Mutations in a minibinder against MsrA

The target was peptide methionine sulfoxide reductase MsrA.

Target sequence: MQQALLGGGCFWCIEAVFLQLKGVHKVVSGYAGGHTVNPTYEEVCTGETNHAEVIQIDYDESQISYTQLLNVFFALHDPTTLNRQGNDVGTQYRSVVFYYNEDQQRQTHEVIESLKAMDLDIVTEVSPAPTFYAAEEHHQNFFEKNPGQGYCNFSIPPKLMKLRSKFQDLMKSE

Starting binder: RTFRSRYIRLLVEAARVMLREIEAGRLSPHERAQYEDILREITAHVLKDYPGLTVDEFFRYLRQ

Predicted complex (target, then binder):
């Protein structure tokens, strides 16, 4: 069992994607990379804390590799826009990989280099993992708990269908 | 009808909400067009995984 820590826009969206992957046992939405301790969602939304919205992933490396997690991550968000993801503007929505060890750092740079070779202007931050702060409970598994939320309905179904189209073999069968 | 895949169940619940909003008439023309496009794609994905299900049967289910 290994951990990964990734940010790529609104954590509701990336959480929904990663919950569908086989070998992923837990996904916790939260905050990392800023200068305040125990931030609230409201404080992070000001853009003044420098915390990114992130997910912490517990995964079985025998079922899914760190590189496979990164391939999904980079395919399902826009890593080319500094401090924004689509219409969500702010440092909290930045593309970021927080690595826990040298192997994760190496694999991250390898994936980014292959993307740059395809003429993508990757702006993703790659940094050592700081303290992770879990978000409030009502933010966890948000899409499934809140199917009527308009923002999620425009954003998440297209990402889930793209996940199925590109990464069906990495998805849970049931 | 039972949808066994979590992936499909999430899409079906989103489709149900989208259909309700479309039929209620509360969406702007742009929002309605976006929801209709997404709903069409969801429908295609569901029917691919459940080939015995027709479009009419699926929409009847969504309206319940």
């Amino acid at each position: 069992m290994q951990q990964a820590l990734l940010g790529g826009g609104c954590f509701w969206c990336i959480e929904a994607v990663f919950l569908q992957l086989k070998g992923v046992h837990k996904v916790v939405s939260g905050y990392a990379g800023g200068h305040t301790v125990n931030p609230t969602y409201e404080e992070v939304c000001t853009g003044e804390t420098n915390h990114a919205e992130v997910i912490q992933i517990d995964y079985d490396e025998s079922q899914i590799s760190y590189t496979q997690l990164l391939n999904v991550f980079f395919a399902l968000h826009d890593p080319t826009t500094l401090n924004r993801q689509g219409n969500d503007v702010g440092t909290q929505y930045r593309s970021v990989v927080f690595y826990y060890n040298e192997d994760q750092q190496r694999q991250t740079h390898e994936v980014i280099e292959s993307l740059k070779a395809m003429d993508l202007d990757i702006v993703t931050e790659v940094s050592p993992a700081p303290t992770f702060y879990a978000a409030e409970e009502h933010h966890q598994n948000f899409f499934e708990k809140n199917p009527g939320q308009g923002y999620c309905n425009f954003s998440i179904p297209p990402k889930l269908m793209k996940l199925r189209s590109k990464f069906q073999d990495l998805m849970k069968s049931e | 009808r039972t949808f066994r895949s979590r992936y499909i169940r999430l899409l079906v619940e989103a489709a149900r909400v989208m259909l309700r909003e479309i039929e209620a008439g509360r969406l702007s023309p742009h929002e309605r067009a976006q929801y209709e496009d997404i709903l069409r794609e969801i429908t295609a994905h569901v029917l691919k995984d459940y080939p015995g299900l027709t479009v009419d049967e699926f929409f009847r289910y969504l309206r319940q």

All structures and binding effects here were computed rather than measured.

The first variant of the binder carried p.Tyr7Leu and p.Glu13Arg in helix 1. Tyr7 had rested on target Leu160, Arg164 and Met171, while Glu13 grazed target Pro147. The pair was predicted to favor binding, and this variant became the current lead. Leu7 kept the same partners, and Arg13 lay against target Glu144 and Pro147, hydrogen bonding to the backbone of Phe143 and Glu144. A positive charge near Glu144 may have helped, though neither mutation was tested alone.

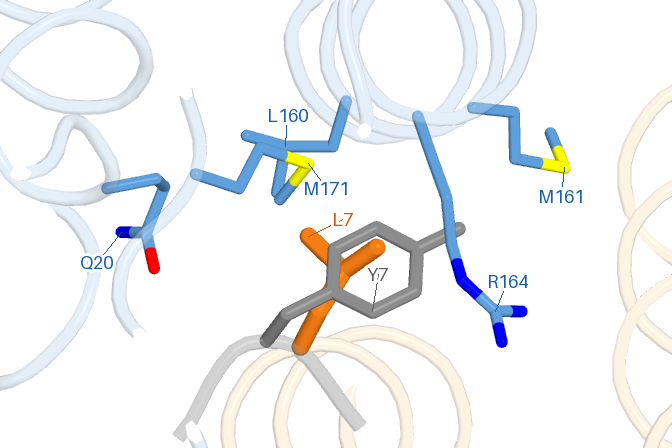
Binder p.Tyr7Leu near target Leu160, Arg164 and Met171, with the old side chain gray, the new one orange and target residues blue. Throughout, dashed lines are the polar contacts of just the one model drawn; the text goes by what most predictions agree on, which may be fewer bonds.

In helix 2, p.Ile38Phe and p.Glu41Asp replaced an isoleucine touching target Phe154 and Pro158 and a glutamate touching Met161. With these, the modelled binder gripped worse than the current lead. Phe38 kept both partners, but Asp41 hardly reached Met161, suggesting that aspartate was too short.

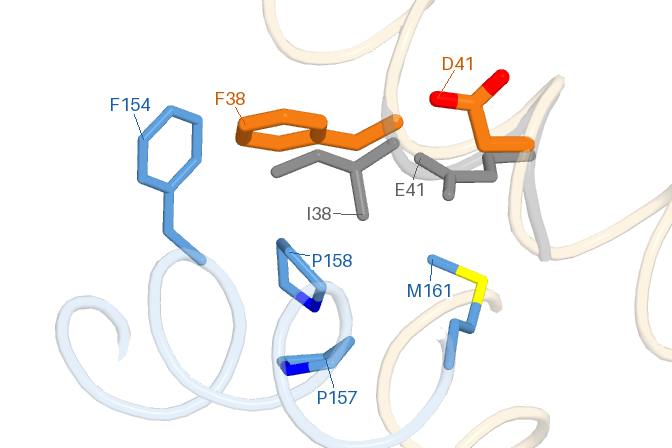
Binder p.Ile38Phe and p.Glu41Asp beside target Phe154, Pro158 and Met161.

The mutations p.Gln34Trp and p.Glu41Tyr altered helix 2 residues lying on target Phe154 and Met161, respectively. The variant was expected to fall far short of the current lead. Both aromatic side chains kept those partners, so the contacts did not explain the drop.

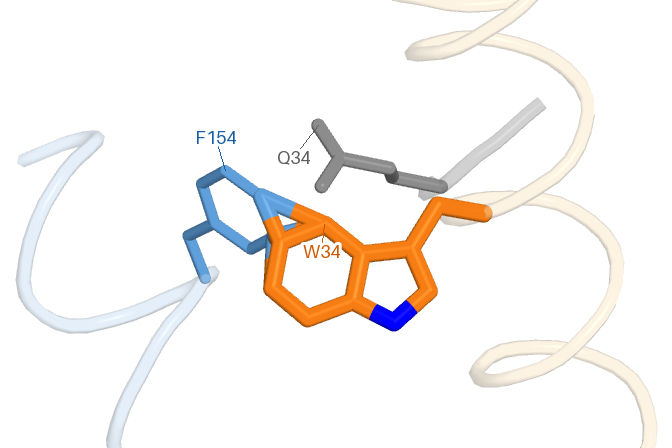
Binder p.Gln34Trp beside target Phe154.

In helix 1, p.Leu11Phe changed a contact with target Pro157 and Met161, and p.Arg13Tyr removed the arginine bonded to the target backbone. Together they were predicted to be strongly unfavorable. Phe11 also reached target Leu160 and Arg164, Tyr13 lay on Pro147 and Gly148 without the hydrogen bonds, and binder Leu7 lost target Met171. The bulkier Phe11 may have displaced its neighbor.

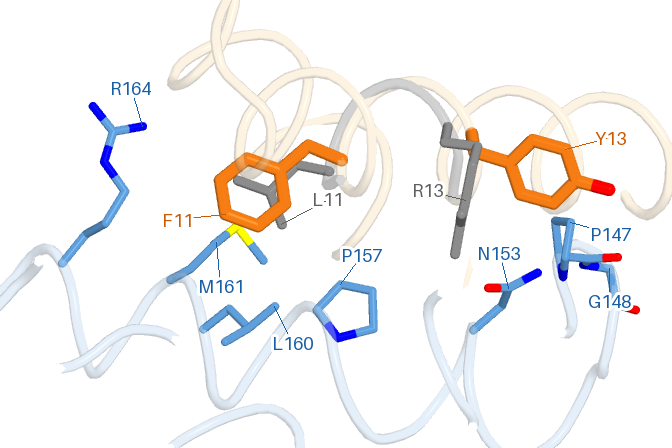
Binder p.Leu11Phe and p.Arg13Tyr among target Pro147, Gly148, Pro157, Leu160 and Met161.

Next, p.Leu7Tyr restored tyrosine against target Leu160, Arg164 and Met171, while p.Arg13Asp replaced the arginine at target Phe143, Glu144 and Pro147. The predicted grip was about the same, and the current lead stayed. Asp13 only grazed Pro147, but Tyr7 added target Met161 and binder Arg6 regained a hydrogen bond to target Asn141. These gains may have compensated, although the contacts left unclear why a sequence so near the start matched the lead.

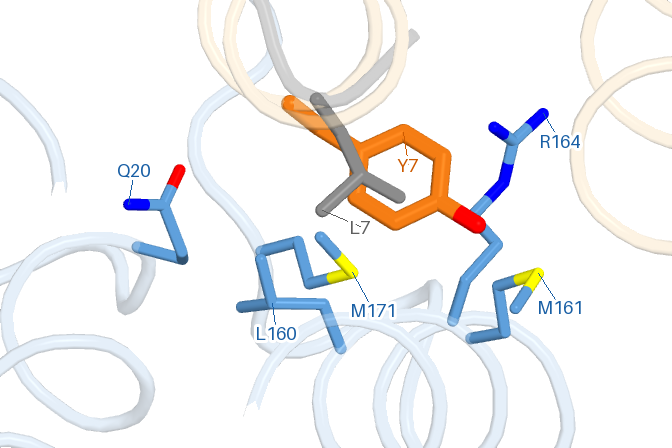
Binder p.Leu7Tyr near target Leu160, Met161, Arg164 and Met171.

The pair p.Ser5Asn and p.Asp49Leu changed a loop serine that grazed target Glu174 and a helix 2 aspartate salt-bridged to target Arg164. This variant was expected to trail the current lead. Asn5 hydrogen bonded to Glu174 and Leu49 rested on Arg164, which probably did not repay the lost salt bridge.

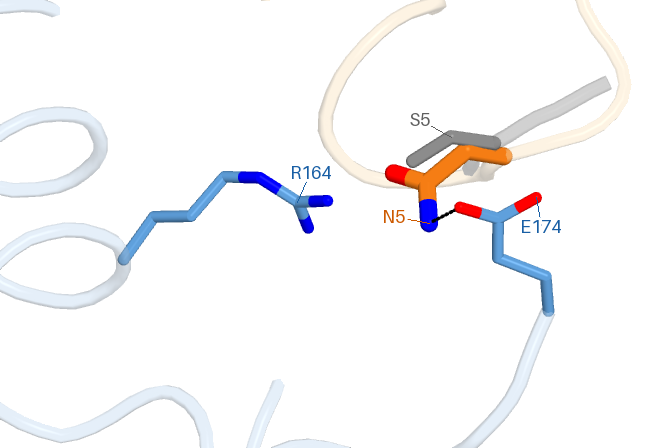
Binder p.Ser5Asn near target Arg164 and Glu174.

Another variant combined p.Ala14Thr in helix 1 with p.His45Leu in helix 2. Ala14 had touched target Asn153, while His45 had touched target Met161 and hydrogen bonded to Arg164. The combination was computed to be unfavorable. Thr14 met target Phe143 instead, and binder Arg13 lost its bond to that residue's backbone, perhaps through crowding. Leu45 still touched Arg164 but gave up Met161 and the hydrogen bond.

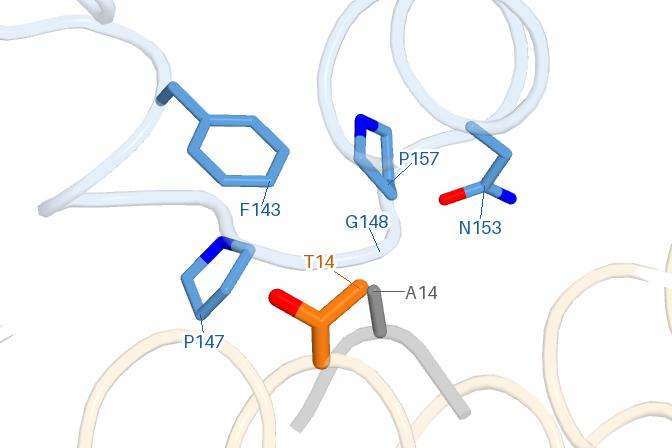
Binder p.Ala14Thr among target Phe143, Pro147 and Asn153.

The mutations p.Leu10Arg and p.His45Glu replaced a helix 1 leucine on target Phe143 and the histidine on Met161 and Arg164. The modelled binder held on about as well as the current lead, which was retained. Arg10 kept Phe143 and Glu45 kept Met161, and they formed salt bridges with target Glu144 and Arg164, respectively. Binder Arg6 lost its own bridge to Glu144, so the gains may have been partly an exchange.

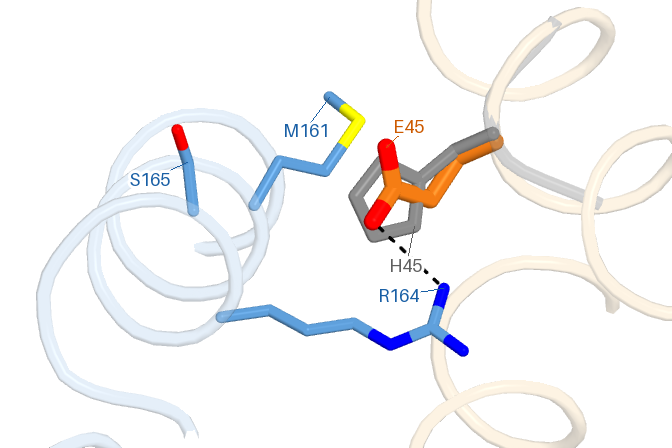
Binder p.His45Glu beside target Met161 and Arg164.

Both p.Gln34Asn and p.Tyr35Phe trimmed helix 2 residues resting on target Phe154. The variant was expected to fall short of the current lead. Asn34 stayed on Phe154, but Phe35 left it and merely brushed target Gly148. Thinner coverage of the Phe154 ring was a plausible cause.

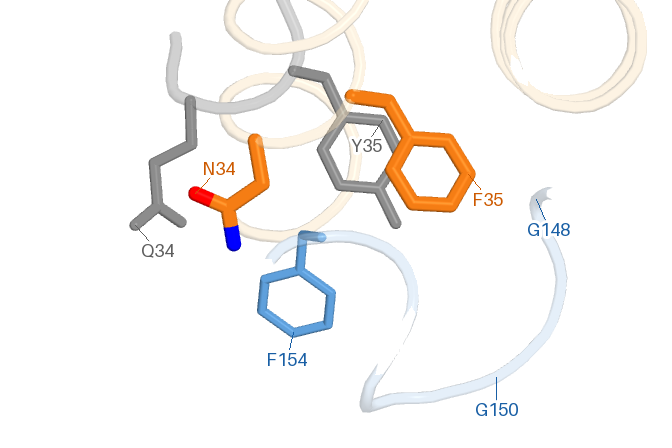
Binder p.Gln34Asn and p.Tyr35Phe near target Gly148, Gly150 and Phe154.

Next came p.Ile8His, at a helix 1 residue that scarcely reached target Arg164, and p.Asp49Lys, at that arginine's salt bridge partner. They were predicted to be very unfavorable to binding. His8 grazed target Glu174, and Lys49 bridged to Glu174 but sat close to Arg164. Turning attraction to that arginine into repulsion probably outweighed the new bridge.

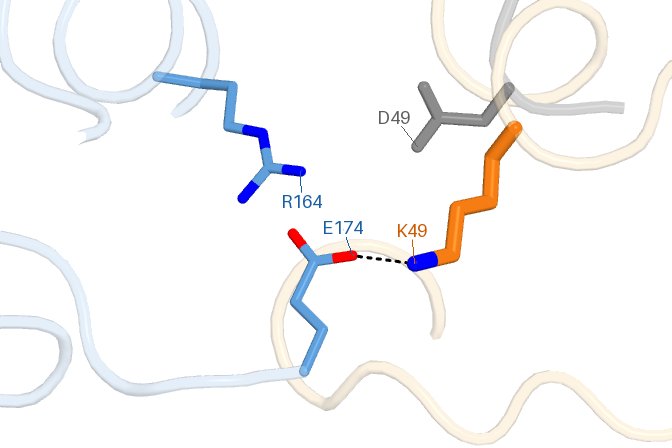
Binder p.Asp49Lys near target Arg164 and Glu174.

In helix 1, p.Leu7Glu changed the leucine on target Leu160, Arg164 and Met171, and p.Val17Leu changed a valine on target Asn153. With both, the computed grip weakened. Glu7 gained target Gln20 and a salt bridge to Arg164 but lost Leu160, while Leu17 moved to target Pro147. A carboxylate may have been a poor match for the largely nonpolar patch around binder position 7.

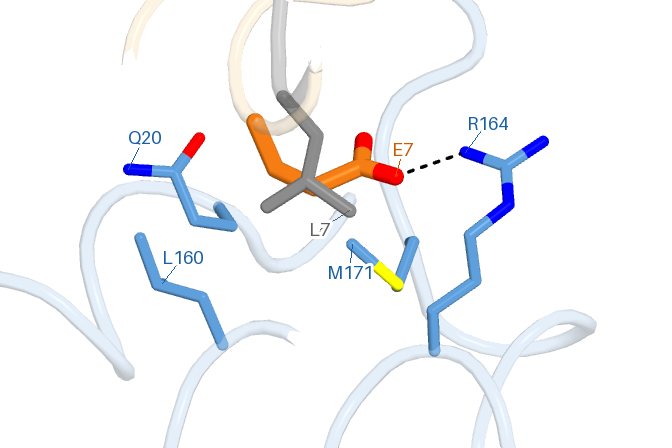
Binder p.Leu7Glu among target Gln20, Leu160, Arg164 and Met171.

The pair p.Leu10Ile and p.Ile38Thr altered the leucine on target Phe143 and the isoleucine on Phe154 and Pro158. Binding was expected to fall below that of the current lead. Ile10 kept Phe143, whereas Thr38 held only Pro158. The smaller, polar threonine probably covered this hydrophobic surface less well.

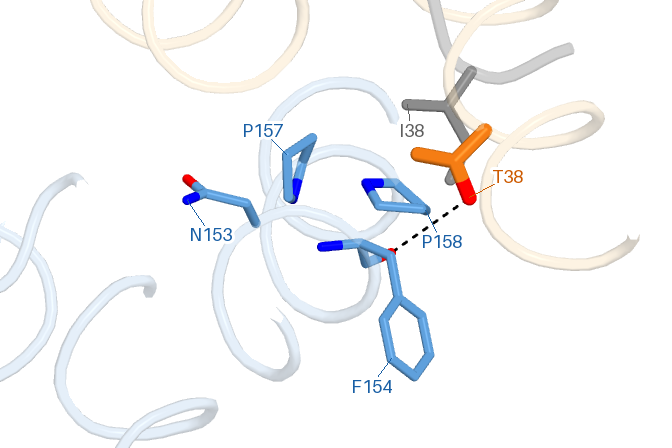
Binder p.Ile38Thr near target Phe154 and Pro158.

The mutations p.Arg13Asn and p.Ile42Phe replaced the arginine bonded to the target backbone and a helix 2 isoleucine on target Met161. They were predicted to be highly unfavorable. The binder could not be placed reliably on the target, so the new contacts and the cause remained unknown.

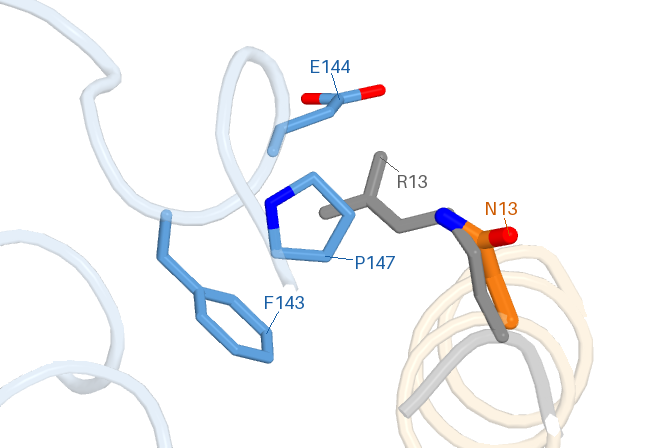
Binder p.Arg13Asn with target Phe143, Glu144 and Pro147.

Another variant joined p.Val17His, at the valine on target Asn153, with p.His45Phe, at the histidine on Met161 and Arg164. This binder was predicted to grip better and became the current lead. His17 spanned target Gly148, Gly150 and Asn153, Phe45 kept both partners without the hydrogen bond to Arg164, and binder Ile42 gained target Pro157. Broader packing may have explained the gain, but neither mutation could be credited alone.

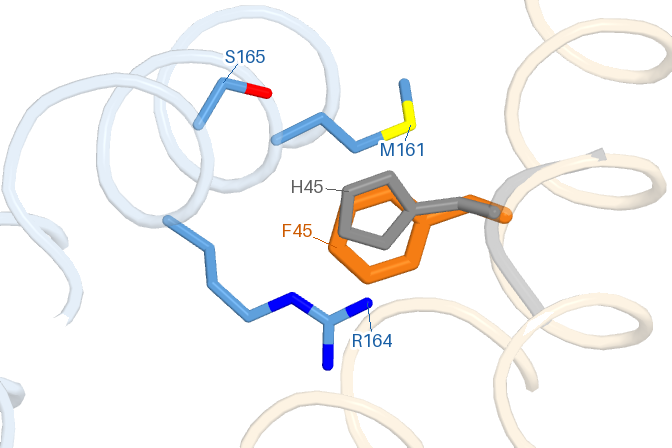
Binder p.His45Phe beside target Met161 and Arg164.

On that background, p.Arg13Ser and p.Gln34Met changed the arginine at target Phe143, Glu144 and Pro147 and the glutamine on Phe154. The variant was expected to lag far behind the current lead. Ser13 only brushed Pro147, and although Met34 kept Phe154, binder Met18 lost it. The missing backbone bonds may have mattered more here than with Asp13, which had come alongside Tyr7 and its extra packing.

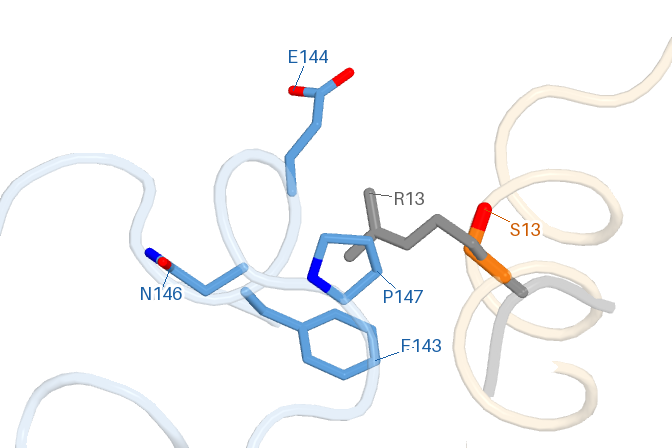
Binder p.Arg13Ser near target Phe143, Glu144 and Pro147.

The pair p.Leu11Phe and p.Phe45Thr replaced the leucine on target Pro157, Leu160 and Met161 and the ring on Met161 and Arg164. The computed effect was unfavorable. Phe11 added no partners, binder Leu7 again lost target Met171, and Thr45 hardly reached the target. Excess bulk at position 11 and too little at 45 could both have contributed.

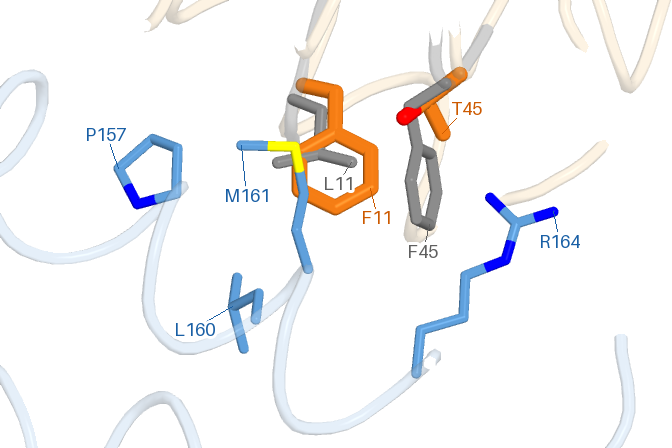
Binder p.Leu11Phe and p.Phe45Thr beside target Pro157, Leu160, Met161 and Arg164.

In helix 1, p.Leu10Ala and p.Ala14Asp altered contacts with target Phe143 and Asn153, respectively. With these, the modelled binder gripped far worse. Ala10 nearly lost Phe143, while Asp14 pressed against target Phe143, Asn153 and Pro157. Binder Leu7 and Met18 also lost target Met171 and Phe154, respectively. Shedding nonpolar contact while enclosing an unpaired charge was the likely cost.

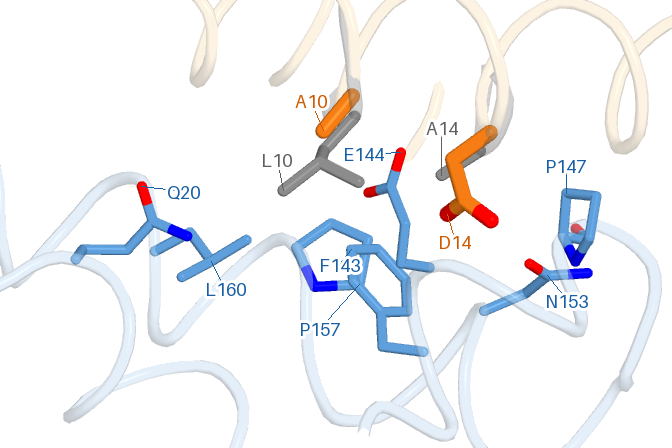
Binder p.Leu10Ala and p.Ala14Asp among target Phe143, Asn153 and Pro157.

The mutations p.Leu7Val and p.Leu11Gln changed one leucine on target Leu160, Arg164 and Met171 and another on Pro157, Leu160 and Met161. The variant was expected to bind less well than the current lead. Val7 touched target Gln20 and Met171, and Gln11 kept only Pro157, hydrogen bonding to its backbone. That bond apparently could not replace the lost hydrophobic packing.

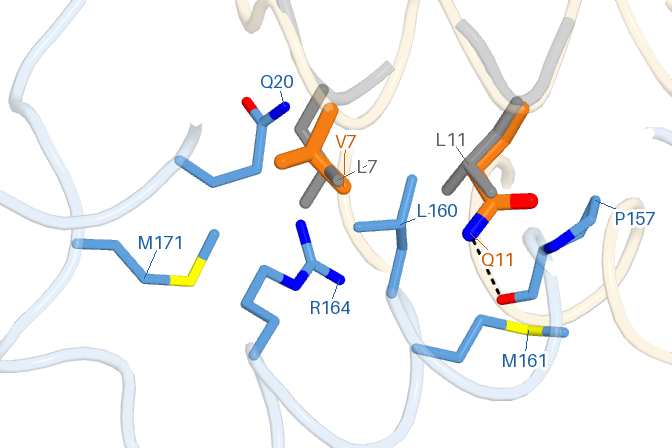
Binder p.Leu7Val and p.Leu11Gln near target Gln20, Pro157, Leu160, Met161 and Met171.

The best design carried p.Tyr7Leu, p.Glu13Arg, p.Val17His and p.His45Phe, and was predicted to bind far better than the start, with a confidently modelled interface.

Final binder: RTFRSRLIRLLVRAARHMLREIEAGRLSPHERAQYEDILREITAFVLKDYPGLTVDEFFRYLRQ

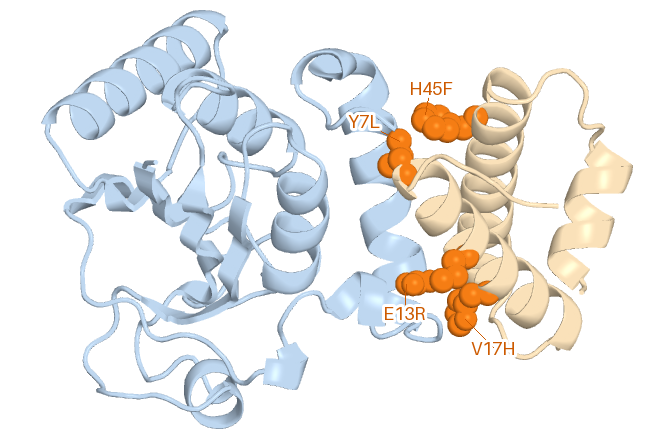
The final complex, with the target pale blue, the binder pale orange and the side chains that differ from the start as orange spheres.

Because mutations came in pairs, preferences at single positions remained inferences. The predictions favored a nonpolar binder face over target Phe143, Phe154, Pro157, Pro158, Leu160 and Met161, built from leucines at 7, 10 and 11, isoleucines at 38 and 42, and phenylalanine at 45. Binder Met18, Gln34 and Tyr35 covered target Phe154, and binder Glu41 was long enough to reach target Met161. Around this core, the predictions favored a small residue at 14, histidine at 17, an acid at 49 facing target Arg164, and arginine at 13 reaching the target backbone. Binder Tyr7 with Asp13, and Arg10 with Glu45, were tolerated.

The predictions disfavored variants with an aromatic or polar residue at 11, a larger one at 14, a short or acidic one at 7, bulky rings at 34 and 41 together, or a positive charge at 49. A new hydrogen bond or salt bridge seldom appeared to make up for lost packing.